How does a protein grip a helical surface covered in charges and amides? Such groups are already comfortable in water, so a binder that buries them has to replace their hydrogen bonds while making use of whatever nonpolar surface lies between them. That is the problem posed by our target, the flagellar protein FlgN from a Pseudomonadota bacterium.

Here is the target sequence: MGKSNADDAIRFANELHNLLELEFEALKLQKLSEIESIQEKKIPLLEYLNADSIKANVQETDGEADWESFKSIISECKSAHRRNEILVNRRIESIKNALNTLTGENRDDELEMYDKLGKLAQKKNSKGILEA

And here is the starting binder, a nanobody: QVQLQESGGGLVQAGGSLRLSCAASGRTAGNNAIGWFRQAPGKEREFVAAVSSIGLITYNADSVKGRFTISRDNAKNTVSLQMNSLKPEDTAVYYCAAGRILSGQPERYQYWGQGTQVTVSS

Predicted complex (target, then binder):
């Protein structure tokens, strides 16, 4: 027999998990361009993972070892996503508080970060499997 | 079980290039991130570069940034490390390693190859 149908799903889920870990590091280090690049890379992964065919296989093959492994990896992705979301929201609040005292170039830099993180926080609906 | 085999090591003059290859086999080989590590005599194992399972993520250690390029061919289950502008300090045994989570920490990798010697003469 060749590769099981779940192998590609597991591969994509692992990739998403790794991307979410990279996102966490980029958020901690405030690397805005890297954060934006990560969002672009999530799009094809989420399109694949949110497909009806993936949902059907998960339901039809309940208890099958490879699909249980997939579900476990997705659970880890959900946890990593929630962790990153909390960090984004905390950074937004920290910037909002700092803007009261910042002027000039420093204020402009923080406003750019605030705007970009705010947009990131608003994209919840495109993340389906991570928030289901 | 994942099995890894490195190839492409050898002797090269400083400023030269080598291309290392890591062939992965086993049913779940394609599900793993692949990292390259190196160890020189008397030194601890050092992270070199890693690539994620699909290949959307690559990460290089600062010491090799701009000189080494990691790439992945999922159809062949191989990962390559192109090493340019080699220096004597790059002399080491190079190992490929596999694990689910891409990391610079060797303890995060479950499977290891036997290693291939790279020697850069001045």
């Amino acid at each position: 027999m060749g590769k099981s149908n779940a192998d590609d799903a597991i591969r994509f889920a692992n990739e998403l998990h790794n991307l979410l870990e990279l996102e966490f590091e980029a958020l901690k280090l405030q690397k805005l361009s890297e954060i934006e690049s990560i969002q672009e890379k999530k799009i094809p992964l989420l399109e694949y993972l949110n497909a009806d065919s993936i949902k059907a296989n998960v339901q039809e093959t309940d208890g099958e070892a490879d699909w249980e492994s997939f579900k476990s990896i997705i659970s880890e992705c959900k946890s990593a996503h929630r962790r990153n979301e909390i960090l984004v929201n905390r950074r937004i609040e920290s910037i909002k508080n700092a803007l009261n005292t910042l002027t000039g170039e420093n204020r402009d830099d923080e406003l750019e970060m605030y705007d970009k993180l705010g947009k990131l926080a608003q994209k919840k609906n495109s993340k389906g499997i991570l928030e289901a | 079980q994942v099995q890894l085999q490195e190839s492409g090591g050898g002797l090269v003059q400083a400023g030269g290039s080598l291309r290392l290859s890591c062939a992965a086999s086993g049913r779940t080989a394609g599900n793993n991130a692949i990292g390259w590590f190196r160890q020189a005599p008397g030194k601890e194992r050092e992270f070199v570069a890693a690539v994620s399972s699909i290949g959307l993520i690559t990460y290089n250690a600062d010491s090799v940034k701009g000189r080494f390029t990691i790439s992945r061919d999922n159809a062949k289950n191989t990962v390559s490390l192109q090493m340019n502008s080699l220096k004597p300090e790059d002399t080491a045994v190079y190992y490929c390693a596999a694990g689910r989570i891409l990391s610079g920490q060797p303890e995060r990798y479950q499977y290891w190859g036997q290693g291939t010697q790279v020697t850069v003469s001045s």

Residues are numbered sequentially along each chain, without an antibody numbering scheme. Every structure and every verdict on binding here is computed rather than measured.

At the start, the binder's CDR1 lies by target D7, I10, R11 and N14, its CDR2 gathers around target E15, and its CDR3 reaches target H17 and N18. Each trial mutates the best design so far and is compared with it.

We begin with N31T in CDR1, which ranks lower. The asparagine rests against target I10 and makes a backbone hydrogen bond to target N14, whereas threonine holds no lasting contact. Binder G30 and S53 also lose hydrogen bonds, and new contacts from binder T28 and N32 apparently fail to compensate. We keep the starting design.

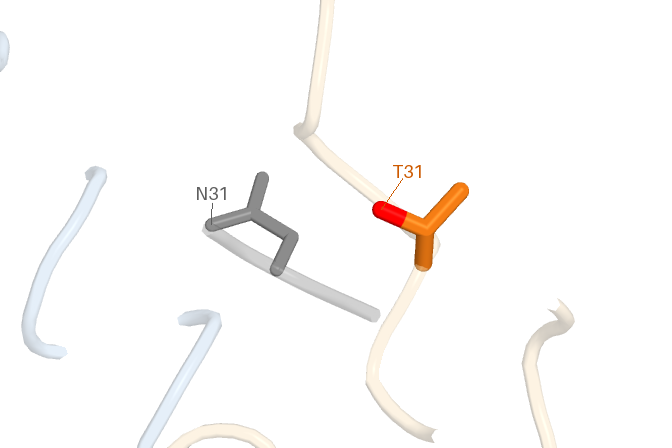
N31T, with the old binder laid onto the new pose, the old side chain gray and the new one orange; target residues, blue in close-ups, are too distant to be drawn here. Each close-up shows one of several predicted models, with close polar atoms joined by dashes; only those that persist from model to model count as bonds in the text.

The next trial pairs I101L with Q105S in CDR3, and the design is predicted to bind more tightly. Isoleucine touches target H17, while leucine, which branches farther from the backbone, reaches N18 as well. Binder L102 also settles against target N18, although binder R72 comes near the like charge of target R11. Position 105 has no steady contact before or after. We cannot divide the credit between the mutations, and both are carried forward.

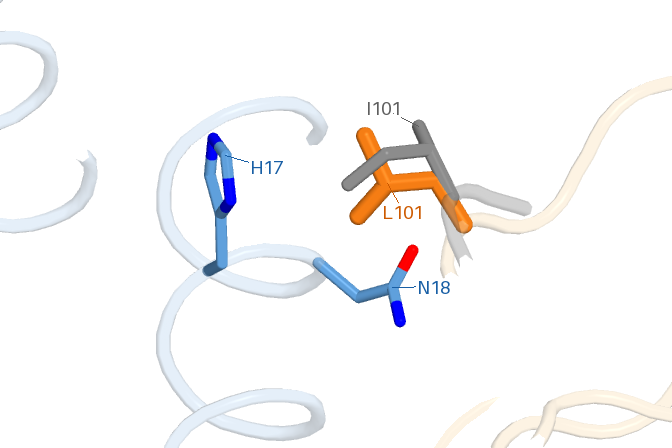
I101L beside target H17 and N18.

Now take S53P in CDR2, which ranks higher. Serine hydrogen-bonds to target R11 and E15 through its side chain and backbone. Proline has neither a hydroxyl nor a backbone NH, and instead presses against target N14 and E15. Why would that trade pay? Plausibly its compact ring fits against the helix and steadies the loop, while its neighbours go on supplying hydrogen bonds to E15. The proline joins the best design so far.

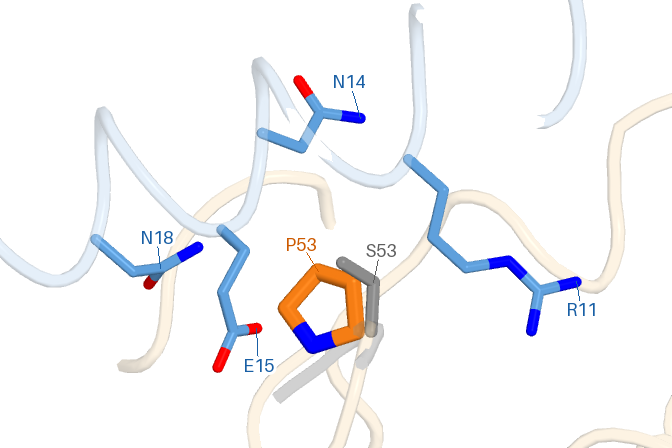
S53P among target R11, N14, E15 and N18.

With P53Y, predicted binding becomes much weaker. Tyrosine leans on target R11 and N14 and makes a backbone hydrogen bond to E15. But binder N31 loses its bond to target N14, and binder L56 lets go of target K41, even as binder Y59 gains contact with target L22. The large ring seems to be accommodated at the expense of the surrounding interface, so proline stays.

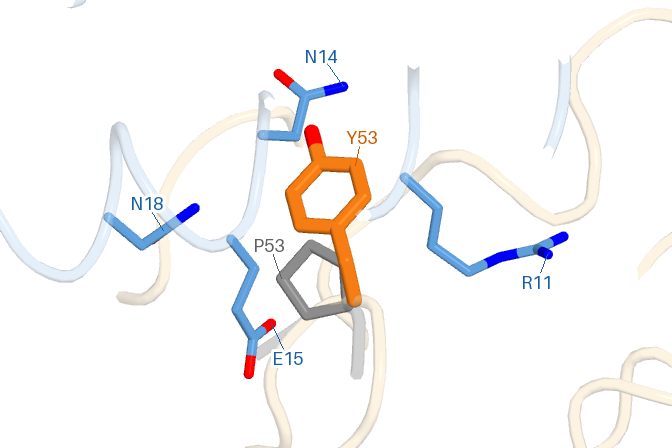
P53Y with target R11, N14, E15 and N18.

Combining G55T in CDR2 with R100N in CDR3 gives a design that ranks far lower. It has no reliable modelled placement, so we can reason only from the old contacts. G55 merely grazes target E15, while R100 hydrogen-bonds to target N14, H17 and N18 and forms a salt bridge with E76. Asparagine lacks arginine's reach and charge, and threonine may strain a turn that suits glycine. Either could be responsible, and neither is kept.

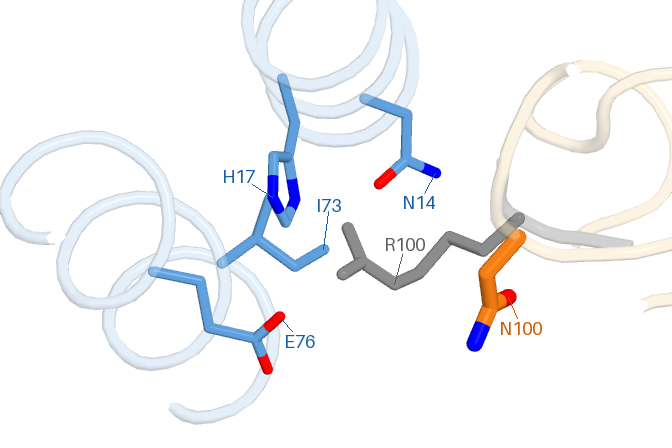
R100N, laid onto the earlier design's pose, with target N14, H17, I73 and E76.

P53R together with L56Y is predicted to bind far more weakly. Beforehand, proline sits against target N14 and E15, while leucine touches target E15, K41 and L45 and bonds through its backbone to E15 and K41. Afterward, the modelled complex is too uncertain for us to read contacts. Both mutations add bulk to CDR2, but this trial alone cannot tell us which matters. We set the pair aside.

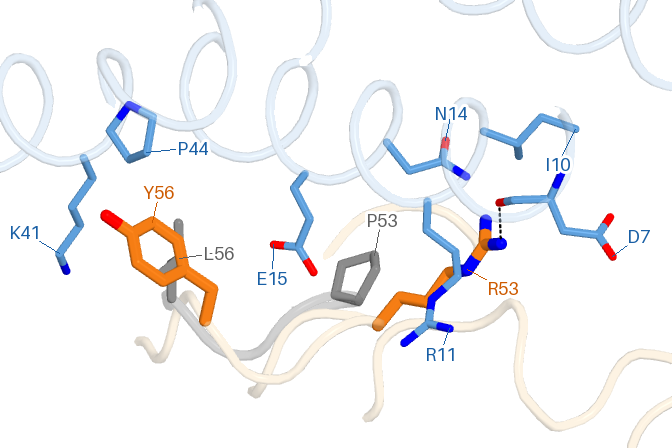
P53R and L56Y, with target residues including R11, N14, E15 and K41.

I54L leaves the ranking about where it is. Either isomer lies against target R11, F12 and E15 and keeps the backbone hydrogen bond to E15. This patch offers an aromatic ring and the carbon stems of charged side chains, and it appears to accept either branching pattern. An added contact between binder R100 and target I73 brings no clear benefit, so isoleucine remains.

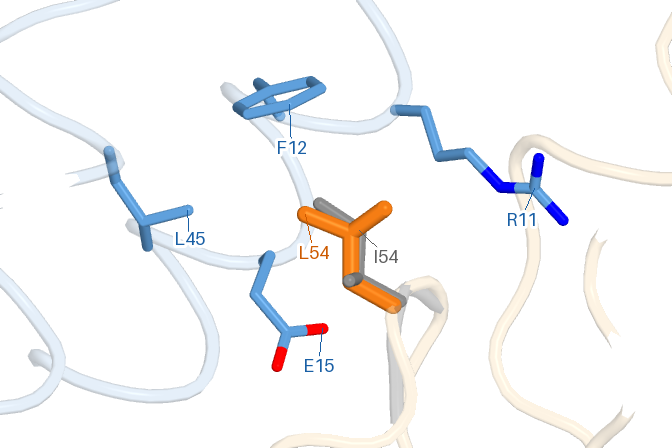
I54L beside target R11, F12, E15 and L45.

Back in CDR1, N31F ranks about the same. Phenylalanine gives up the contacts with target I10 and N14, while binder N32 picks up target R11. Notice that threonine loses those same contacts and ranks lower, so their loss alone cannot explain both results. The difference may lie in the hydrogen bonds lost elsewhere with threonine, or in the changed parent design. We retain asparagine.

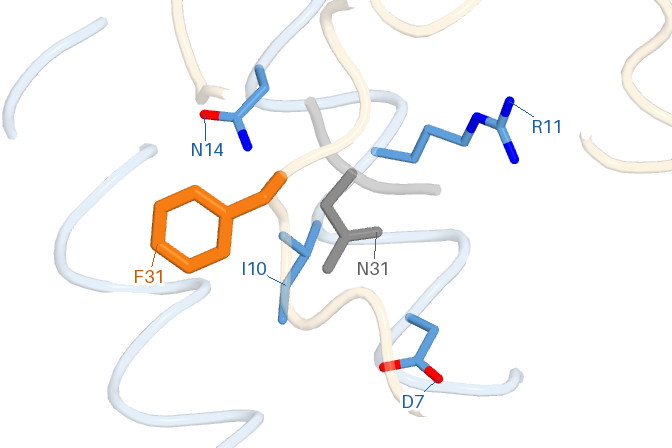
N31F with target D7, I10, R11 and N14.

Next door, G30S makes little difference to predicted binding. Glycine's hydrogen bond to target R11 comes from the backbone, and serine preserves it. The added hydroxyl finds no steady partner on the target, which may be why nothing is gained. Glycine stays.

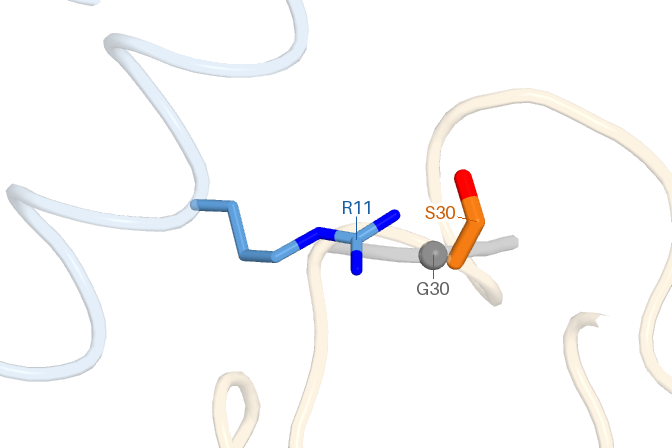
G30S beside target R11.

On its own, L56Y ranks roughly level with the best design so far. Tyrosine keeps leucine's backbone bonds to target E15 and K41 and covers those residues and L45, so there seems to be room for a ring. We keep leucine, but we learn something about the earlier pairing: its large drop points to P53R, alone or in combination with the tyrosine.

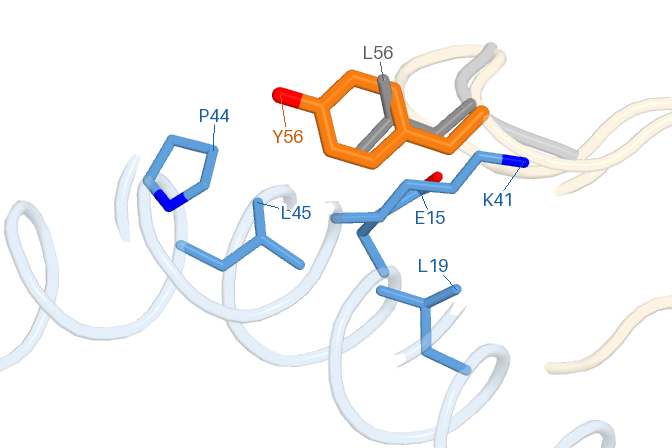
L56Y among target E15, L19, K41, P44 and L45.

The reversal L101I is predicted to bind about as tightly. In this setting isoleucine touches both target H17 and N18, just as leucine does. That cautions us against crediting leucine for the earlier CDR3 gain. Q105S may contribute in a way the contacts do not explain, or leucine may matter less once P53 is present. Leucine is retained.

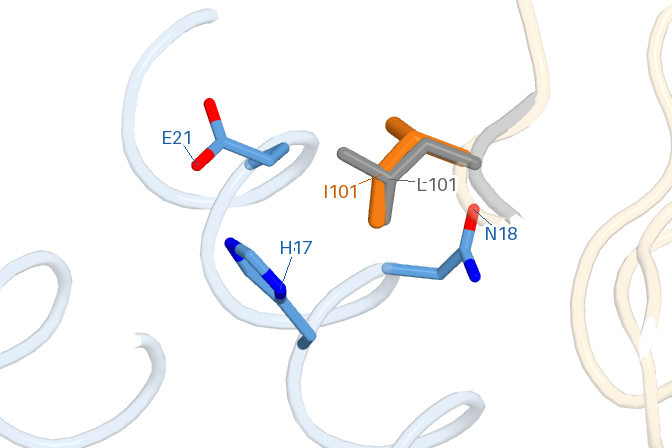
L101I with target H17, N18 and E21.

When P53I is paired with L56V, the design ranks far lower. Isoleucine loses proline's hold on target N14 and E15, and the shorter valine only brushes target E15 and K41. The whole binder shifts: its A29 and N32 find new contacts, but its N31 leaves target I10 and N14, and its I54 loses the backbone bond to target E15. Both new side chains branch close to the backbone and may distort CDR2, though their effects cannot be separated. Neither is adopted.

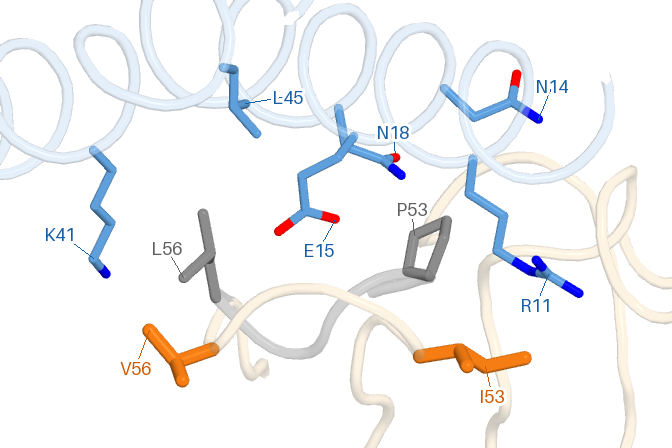
P53I and L56V with target R11, N14, E15, N18, K41 and L45.

P53R with I54E gives much weaker predicted binding. No trustworthy arrangement emerges to replace proline's fit against target N14 and E15 or isoleucine's against R11, F12 and E15. Glutamate would put a negative charge beside target E15 and onto a partly nonpolar patch. Yet P53R is already suspect, so we cannot establish that I54E does harm of its own. Both are dropped.

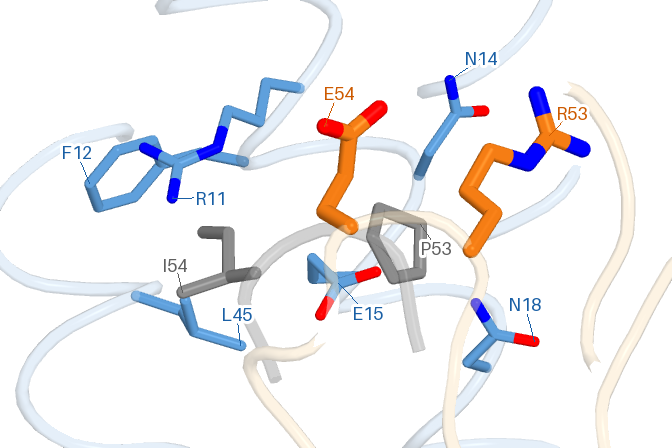
P53R and I54E with target R11, F12, N14, E15, N18 and L45.

The combination of G30A and P53N ranks lower. Alanine keeps the backbone bond to target R11 and adds some packing there. Asparagine exchanges proline's packing for hydrogen bonds to target R11 and E15, and binder G55 gains a backbone bond to E15 too. These bonds may not repay the cost of shedding water and losing the ring, although alanine could share the blame. The best design so far is unchanged.

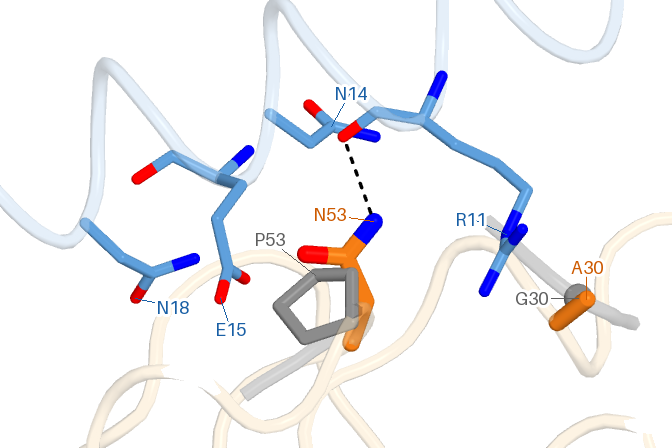
G30A and P53N with target R11, N14, E15 and N18.

P53V is predicted to bind more weakly. Valine touches target R11 and N14, where proline touches N14 and E15, and it makes backbone bonds to R11 and E15. Binder G55 gains a bond to target E15, while binder L56 no longer rests against target K41. Since valine is nonpolar and close to proline in size, we can infer that the ring's shape or stiffness matters. Proline stays.

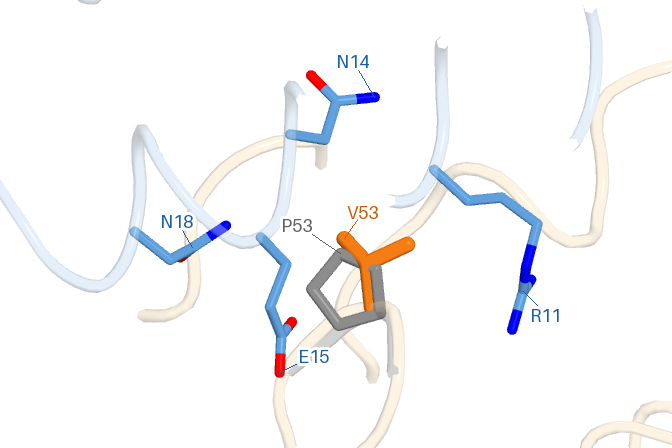
P53V among target R11, N14, E15 and N18.

The overall best design therefore carries S53P, I101L and Q105S. It ranks far higher than the starting nanobody, and its interface is modelled with confidence.

Here is its sequence: QVQLQESGGGLVQAGGSLRLSCAASGRTAGNNAIGWFRQAPGKEREFVAAVSPIGLITYNADSVKGRFTISRDNAKNTVSLQMNSLKPEDTAVYYCAAGRLLSGSPERYQYWGQGTQVTVSS

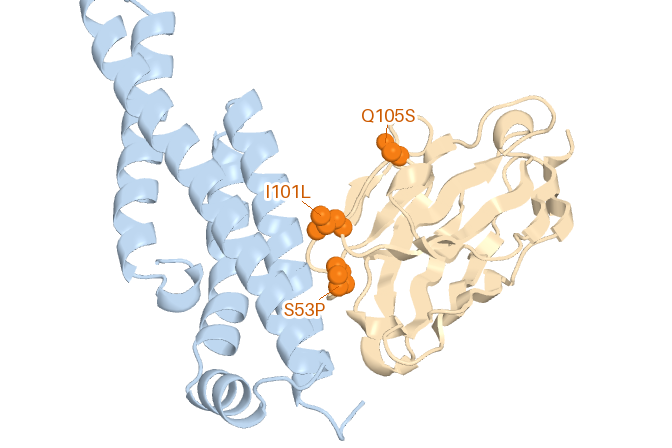
The whole final complex, with the target pale blue, the binder pale orange and the side chains changed by S53P, I101L and Q105S as orange spheres.

So what does this target want? The predictions favor a CDR2 that surrounds target E15, offering hydrogen bonds from the S52 hydroxyl and the backbone at 54 and 56, with nonpolar side chains alongside. Isoleucine or leucine serves at 54 against target F12, leucine or tyrosine serves at 56 against target K41 and L45, and I57 covers target N18, L19 and L22. The clearest preference is for proline at 53.

In CDR3, the favored design keeps the long, positive R100, which spans target N14, H17 and E76, though it is never mutated alone. Position 101 takes leucine or isoleucine, and the backbone of L102 bonds to target N18. Elsewhere, binder R27 pairs with target D66, and binder G30 and framework N74 hydrogen-bond to target R11. CDR1 allows some variation, accepting serine at 30 and phenylalanine at 31, although threonine at 31 ranks lower.

The predictions argue against replacing P53, especially with something bulky, and against the pairs G55T with R100N, P53I with L56V, and P53R with I54E. Even on this polar surface, they favor preserving the close fit of CDR2 over trading it for extra hydrogen bonds.